Target, a nuclease from Sneathiella (possibly a single domain): MISPMFGRYLLISLIFLLSLSESPTARAGDAAMIELEILGDPGVGFAGDCRLTTGKLPEKRYRINGTAPAKYWLPGDAARCSFAKNAGSMGRLVARLTRRGVIEVEQTSPPPFRWLTLSSTGPWGDAQGLASAARPLWQ

Starting binder: MEKEFKISKKEFDKLVEELAKEFSEEEYFQIKTVKLKGGKTSQKVKGLLKKDKLYLILEYENNKVKIKIIK

Modelled complex:
């Protein structure tokens, strides 16, 4: 007899679930993906890795080898990528980090440079690139 | 010595590619791109030119290049 009234108080408890619906779970999924594009002269070979960080989780390393052009989707909020052109390659290598359709940084490694690095600290953080003839110190 | 010149991004990129070819044997020659606050970018080219004992620094921002040479 009073059970329907008890069920209504359970509905009041569901109001606390509205605060959970306000949590940014959907944003976490969208913010955790970085697009890496490798461009430049077609057929330029490269090898390297990207180190991805998501929140407080341990950094994850992804090995990335291939030839331009190439595209990769990397799970993480922040990235550090380092690439070397394959031995004997004199082509132009271009790397670009894009997040949610917005280019954060693009770096060109012109011939005869061998090295190209990129980093992004987050959607609204710093982003930078480096191209060099010699191996970068932080590699 | 430090000089500043107006130069388009396209012209600066060509200059950098020519410098990379000319000084390909200089191991410290670097091109750095930095995303600035507000979405602008700045490019910096640094190099030790061992044969001439010169440090070359180019900094590009806002259609201007600053050139610094240290002997």
């Amino acid at each position: 007899m009073i059970s329907p009234m008890f069920g209504r108080y359970l509905l009041i408890s569901l109001i606390f679930l509205l605060s959970l619906s306000e949590s940014p779970t959907a944003r976490a999924g969208d913010a955790a993906m970085i697009e890496l594009e490798i461009l430049g002269d077609p057929g330029v070979g490269f090898a390297g890795d990207c180190r991805l960080t998501t929140g407080k989780l341990p950094e994850k390393r992804y090995r990335i080898n291939g030839t331009a052009p190439a595209k990769y989707w990397l799970p993480g909020d922040a990235a550090r990528c380092s690439f070397a052109k394959n031995a004997g390659s004199m082509g132009r290598l271009v790397a670009r980090l894009t997040r949610r359709g917005v280019i954060e940084v693009e770096q060109t490694s012109p011939p005869p440079f061998r090295w190209l690095t990129l980093s992004s600290t987050g959607p609204w953080g710093d982003a930078q690139g480096l191209a060099s003839a010699a191996r970068p110190l932080w590699q | 010595m430090e000089k500043e010149f107006k130069i388009s991004k396209k012209e600066f990129d060509k200059l950098v590619e020519e410098l990379a070819k000319e000084f390909s044997e200089e191991e410290y020659f670097q091109i750095k791109t930095v995303k600035l606050k507000g979405g602008k970018t700045s490019q910096k080219v640094k190099g030790l030119l061992k044969k001439d004992k010169l440090y070359l620094i180019l900094e590009y921002e806002n259609n201007k290049v600053k050139i610094k040479i240290i002997k």

All structures and outcomes here were computed, and none was confirmed by experiment.

## Candidate 1

Evaluated Q30E and T33Y in the binder's second strand. Q30 had packed on target L130, while T33 had packed on target V105, hydrogen-bonded to Q107 and paired backbones with G129. This binder was predicted to bind more weakly than the starting design, which remained the baseline. It had no reliable pose. Tyrosine may have been too large for the threonine site, though the new charge at 30 could also have contributed.

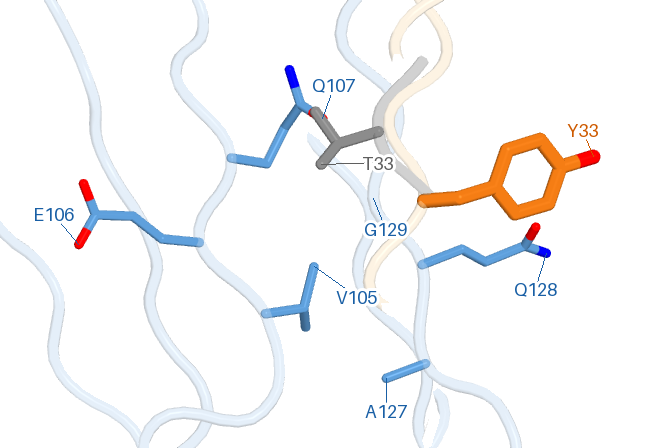
T33Y overlaid on the baseline pose near target V105, Q107 and G129, with the old side chain gray, the new one orange and target residues blue. Each close-up shows one of several predicted models, with close polar atoms joined by dashes; some don't hold up in repeat predictions, and the text doesn't count them.

## Candidate 2

K21M, E26D and K35F were combined. Helix residue K21 had grazed target P111 and P112, loop residue E26 had no lasting contact, and strand residue K35 had packed on target E104 and paired backbones with A127. The predicted outcome for target engagement was a loss. Docking became uncertain, possibly because a rigid ring fitted position 35 less well than flexible lysine.

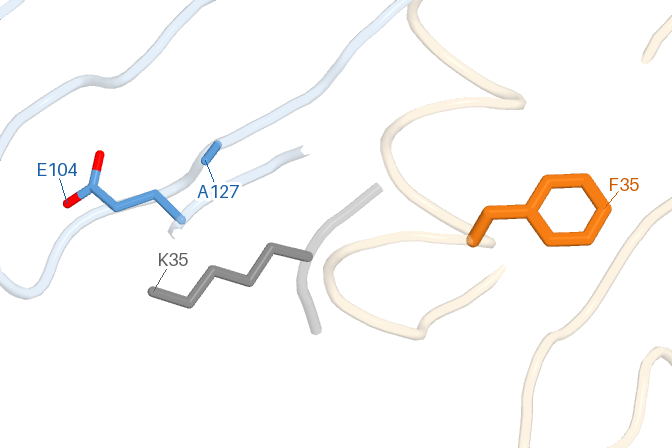
K35F overlaid on the baseline pose, with target E104 and A127.

## Candidate 3

E17R and E26K replaced acids with bases. E17, on the helix, had lightly touched target R92 and P110; E26 had no steady partner. The model suggested that the pair left affinity lower than before. No dependable pose emerged. An arginine near target R92 could have been repelled, but its effect was not separated from E26K.

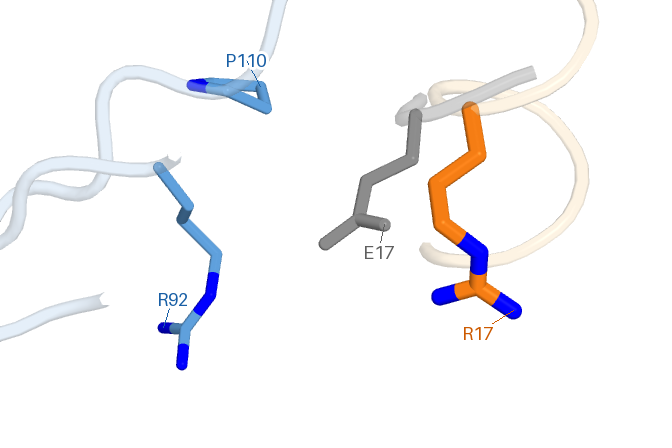
E17R with target R92 and P110.

## Candidate 4

Evaluated I31K and T33I in the second strand. I31 had packed on target P110 and F113 and paired backbones with A131, while T33 had hydrogen-bonded to target Q107. This binder was predicted to bind more weakly than the baseline, and its placement was uncertain. Both changes plausibly mismatched the surface: lysine brought charge to a hydrophobic patch, and isoleucine lacked threonine's hydroxyl.

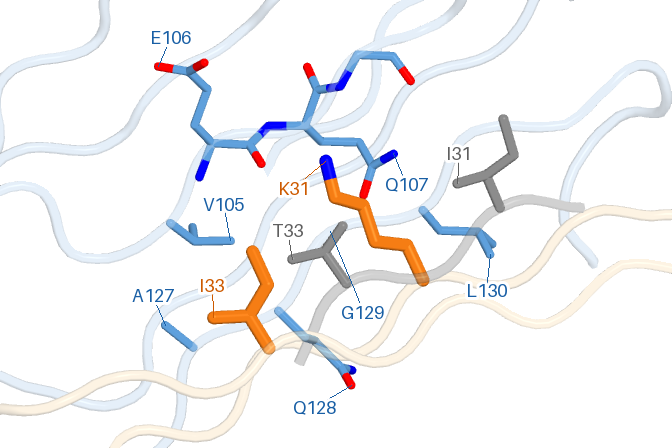
I31K and T33I overlaid on the baseline pose, with target residues including V105, Q107 and L130.

## Candidate 5

E27L changed a loop residue that had brushed target A134, and V34N a strand residue that had brushed target A127 and Q128. The computed outcome for engagement was a loss, with no trustworthy pose. Such faint contacts did not explain it. Asparagine favors strands less than valine does, so it may have loosened the pairing strand.

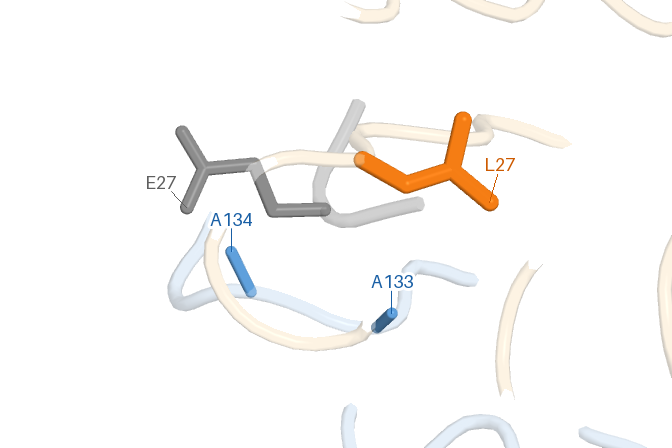
E27L with target A133 and A134.

## Candidate 6

E26V was paired with T33F. E26 had made no regular contact, whereas T33 had sat against target V105 and Q107. The model suggested that these mutations lowered affinity, and it could not place the binder confidently. Tyrosine, isoleucine and phenylalanine at 33 had now all accompanied losses, consistent with a need for a small polar side chain, although none was tested alone.

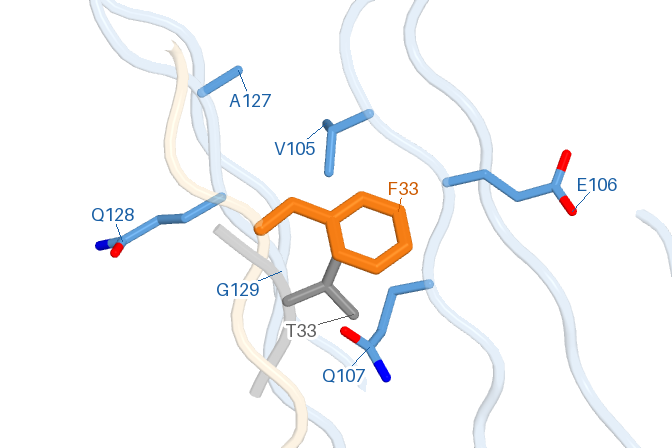
T33F overlaid on the baseline pose, with target V105, Q107 and G129.

## Candidate 7

Evaluated A20W, E27M and I31N. Helix residue A20 and strand residue I31 had both packed on target F113, and E27 had skimmed target A134. This binder was predicted to bind more weakly than the baseline. Its position on the target was unresolved. Tryptophan could have crowded target F113, and asparagine would have offered that ring a poorer hydrophobic partner than isoleucine.

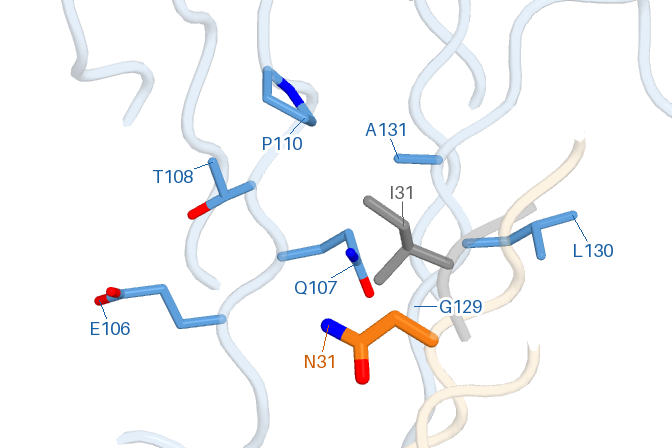
I31N overlaid on the baseline pose, with target residues including P110, L130 and A131.

## Candidate 8

L36P changed a loop residue just past the second strand, where leucine had made no persistent target contact. The predicted outcome for engagement was an improvement, and this became the baseline. P36 itself only grazed target D126, but neighboring binder K37 now packed on target W124 and made a backbone hydrogen bond to D126. Proline restricts backbone rotation, so it probably held the loop in a shape that presented residue 37 to the target.

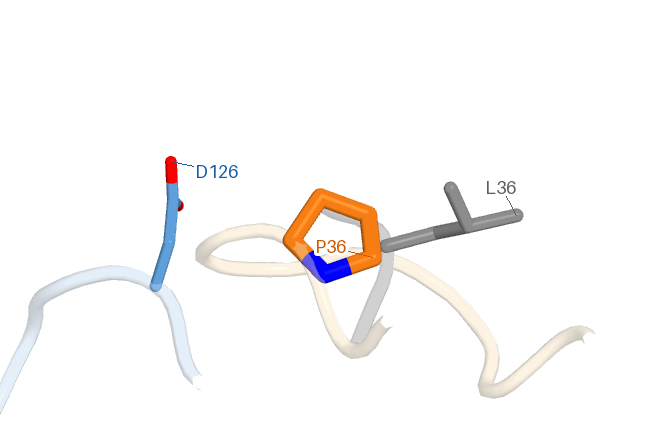
L36P with target D126.

## Candidate 9

K35L was tested alone. In the new baseline, K35 had packed on target A127 and paired backbones with it. The model suggested that leucine left affinity far lower than before, with no credible pose. Taken with K35F, this hinted that branched or ring-shaped hydrophobic bulk fitted poorly here, whereas lysine's slender chain could bend toward solvent.

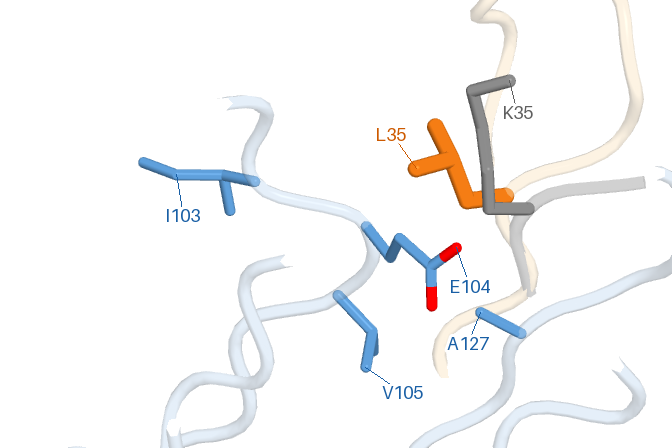
K35L with target I103, E104, V105 and A127.

## Candidate 10

Evaluated K32Q and K37Y. Strand residue K32 had hydrogen-bonded to target Q128 and packed on L130; loop residue K37 had packed on target W124 and G125, with a backbone hydrogen bond to D126. This binder was predicted to bind more strongly than the baseline and replaced it. Both new residues kept the same partners. Glutamine preserved hydrogen bonding without a charge, and tyrosine may have offered target W124 a broader surface, but neither could be credited alone.

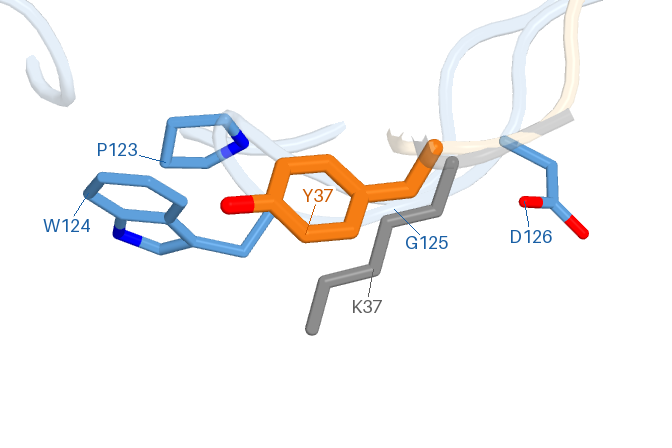
K37Y with target P123, W124, G125 and D126.

## Candidate 11

E26K was combined with P36L, which restored the original leucine. E26 had lightly touched target A133, and P36 target D126. The computed outcome for engagement was a large loss, and the pose became unreliable. This agreed with proline organizing the loop, although E26K, also present in candidate 3, may have added to the damage.

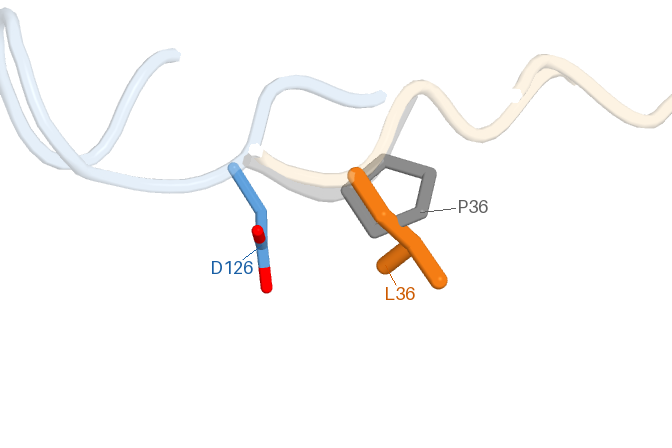
P36L with target D126.

## Candidate 12

E27K and Y37T altered the loops at either end of the second strand. E27 had brushed target A134, and Y37 had lain against target W124 and G125. The model suggested that the pair left affinity far lower than before. Yet K27 packed on target A134, and T37 kept its packing partners while adding hydrogen bonds to the target's W124–D126 backbone and to D126 itself. The contacts did not account for the drop; losing the aromatic surface or reversing the charge at 27 could have outweighed them.

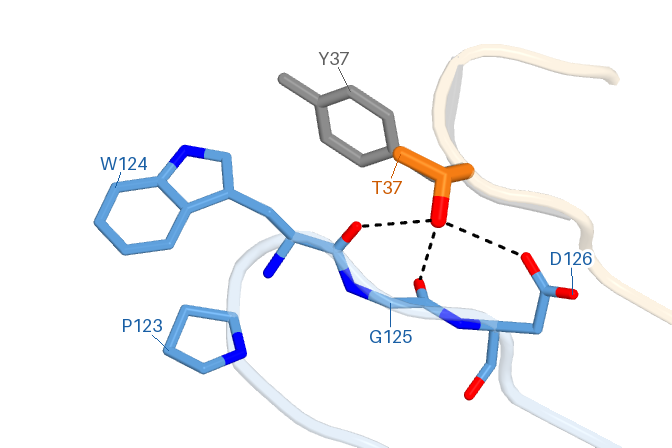
Y37T with target P123, W124, G125 and D126.

## Candidate 13

Evaluated F29K and V34I in the second strand. F29 had packed on target F113, while V34 had only skimmed target A127 and Q128. This binder was predicted to bind far more weakly than the baseline, and no convincing pose remained. Valine to isoleucine was conservative, so exchanging an aromatic partner of target F113 for a charged chain seemed the likelier cause.

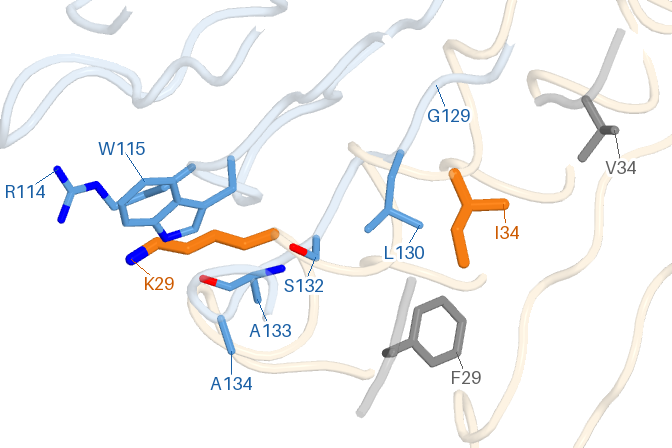
F29K and V34I overlaid on the baseline pose, with target residues including L130, S132 and A133.

## Candidate 14

K21Q, F23Y and K35A were combined. K21 had grazed target P112, loop residue F23 had no stable contact, and K35 had packed and paired with target A127. The predicted outcome for engagement was an improvement, and all three were carried forward. Q21 brushed target P111 and P112, and Y23 still had no steady partner. A35 kept the A127 contacts and added packing on target V105. A methyl group may have nestled where leucine and phenylalanine could not, though K35A was not isolated.

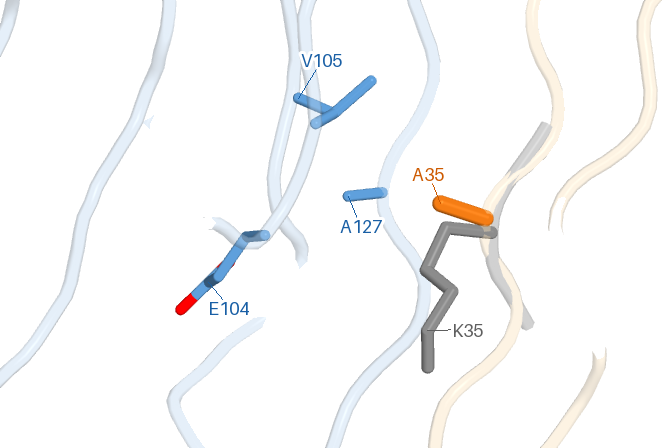
K35A with target E104, V105 and A127.

## Candidate 15

E27D shortened a loop side chain that had lightly touched target A133 and A134, and Q43E added charge in the third strand, where glutamine had no regular target contact. The model suggested that these mutations reduced affinity. Neither new residue held a contact. Binder E25 gained packing on target A133, but binder S24 lost its packing on target P112, suggesting that the loop had shifted unfavorably.

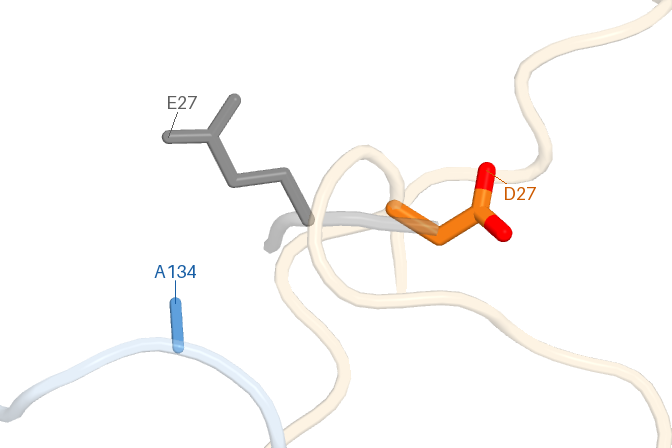
E27D with target A134.

## Candidate 16

Evaluated K3I, F29M and Q43E. K3, in the first strand, and Q43 had no lasting target contacts; F29 had packed on target F113 and paired backbones with A133. This binder was predicted to bind far more weakly than the baseline. M29 still packed on target F113, but the backbone bond to A133 was gone, and I3 and E43 made no steady contact. Like lysine, flexible methionine may have anchored this end of the strand less well than a ring, though the other mutations could have contributed.

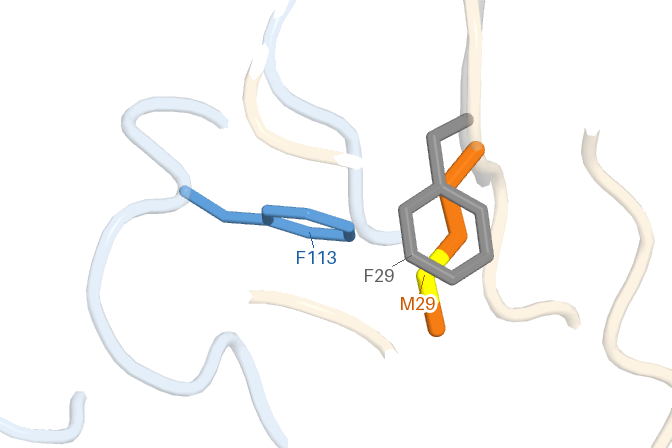
F29M with target F113.

## Final design and target preferences

Candidate 14 was the best overall, carrying K21Q, F23Y, K32Q, K35A, L36P and K37Y. It had a confidently modelled interface and was predicted to bind far better than the start.

Final binder: MEKEFKISKKEFDKLVEELAQEYSEEEYFQIQTVAPYGGKTSQKVKGLLKKDKLYLILEYENNKVKIKIIK

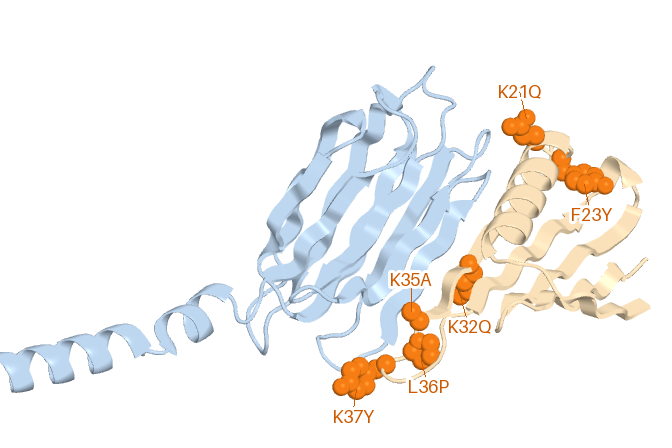
The whole final complex, with the target pale blue, the binder pale orange and side chains that differ from the start as orange spheres.

The predictions favored a binder strand that paired with the target backbone, matching binder residues 29, 31, 33 and 35 to target A133, A131, G129 and A127. Near target P110 and F113, they favored aromatic F29, hydrophobic I31 and small A20. Nearby, binder S24 packed on target P112, and acidic E17 formed a salt bridge with target R92.

Along the strand, the preferred design had glutamines at 30 and 32 over target L130, with Q32 hydrogen-bonding to target Q128. Small polar T33 met target Q107, and compact A35 sat against target V105 and A127. Beyond the strand, the predictions favored proline at 36 and tyrosine at 37, which lay against target W124.

They disfavored bulky hydrophobic residues at 20, 33 and 35, polar or charged residues at 31, loss of the ring at 29 or of the tyrosine at 37, and replacing the glutamates at 17, 26 and 27. Only L36P and K35L were tested alone, so the other preferences remained inferences from combined mutations.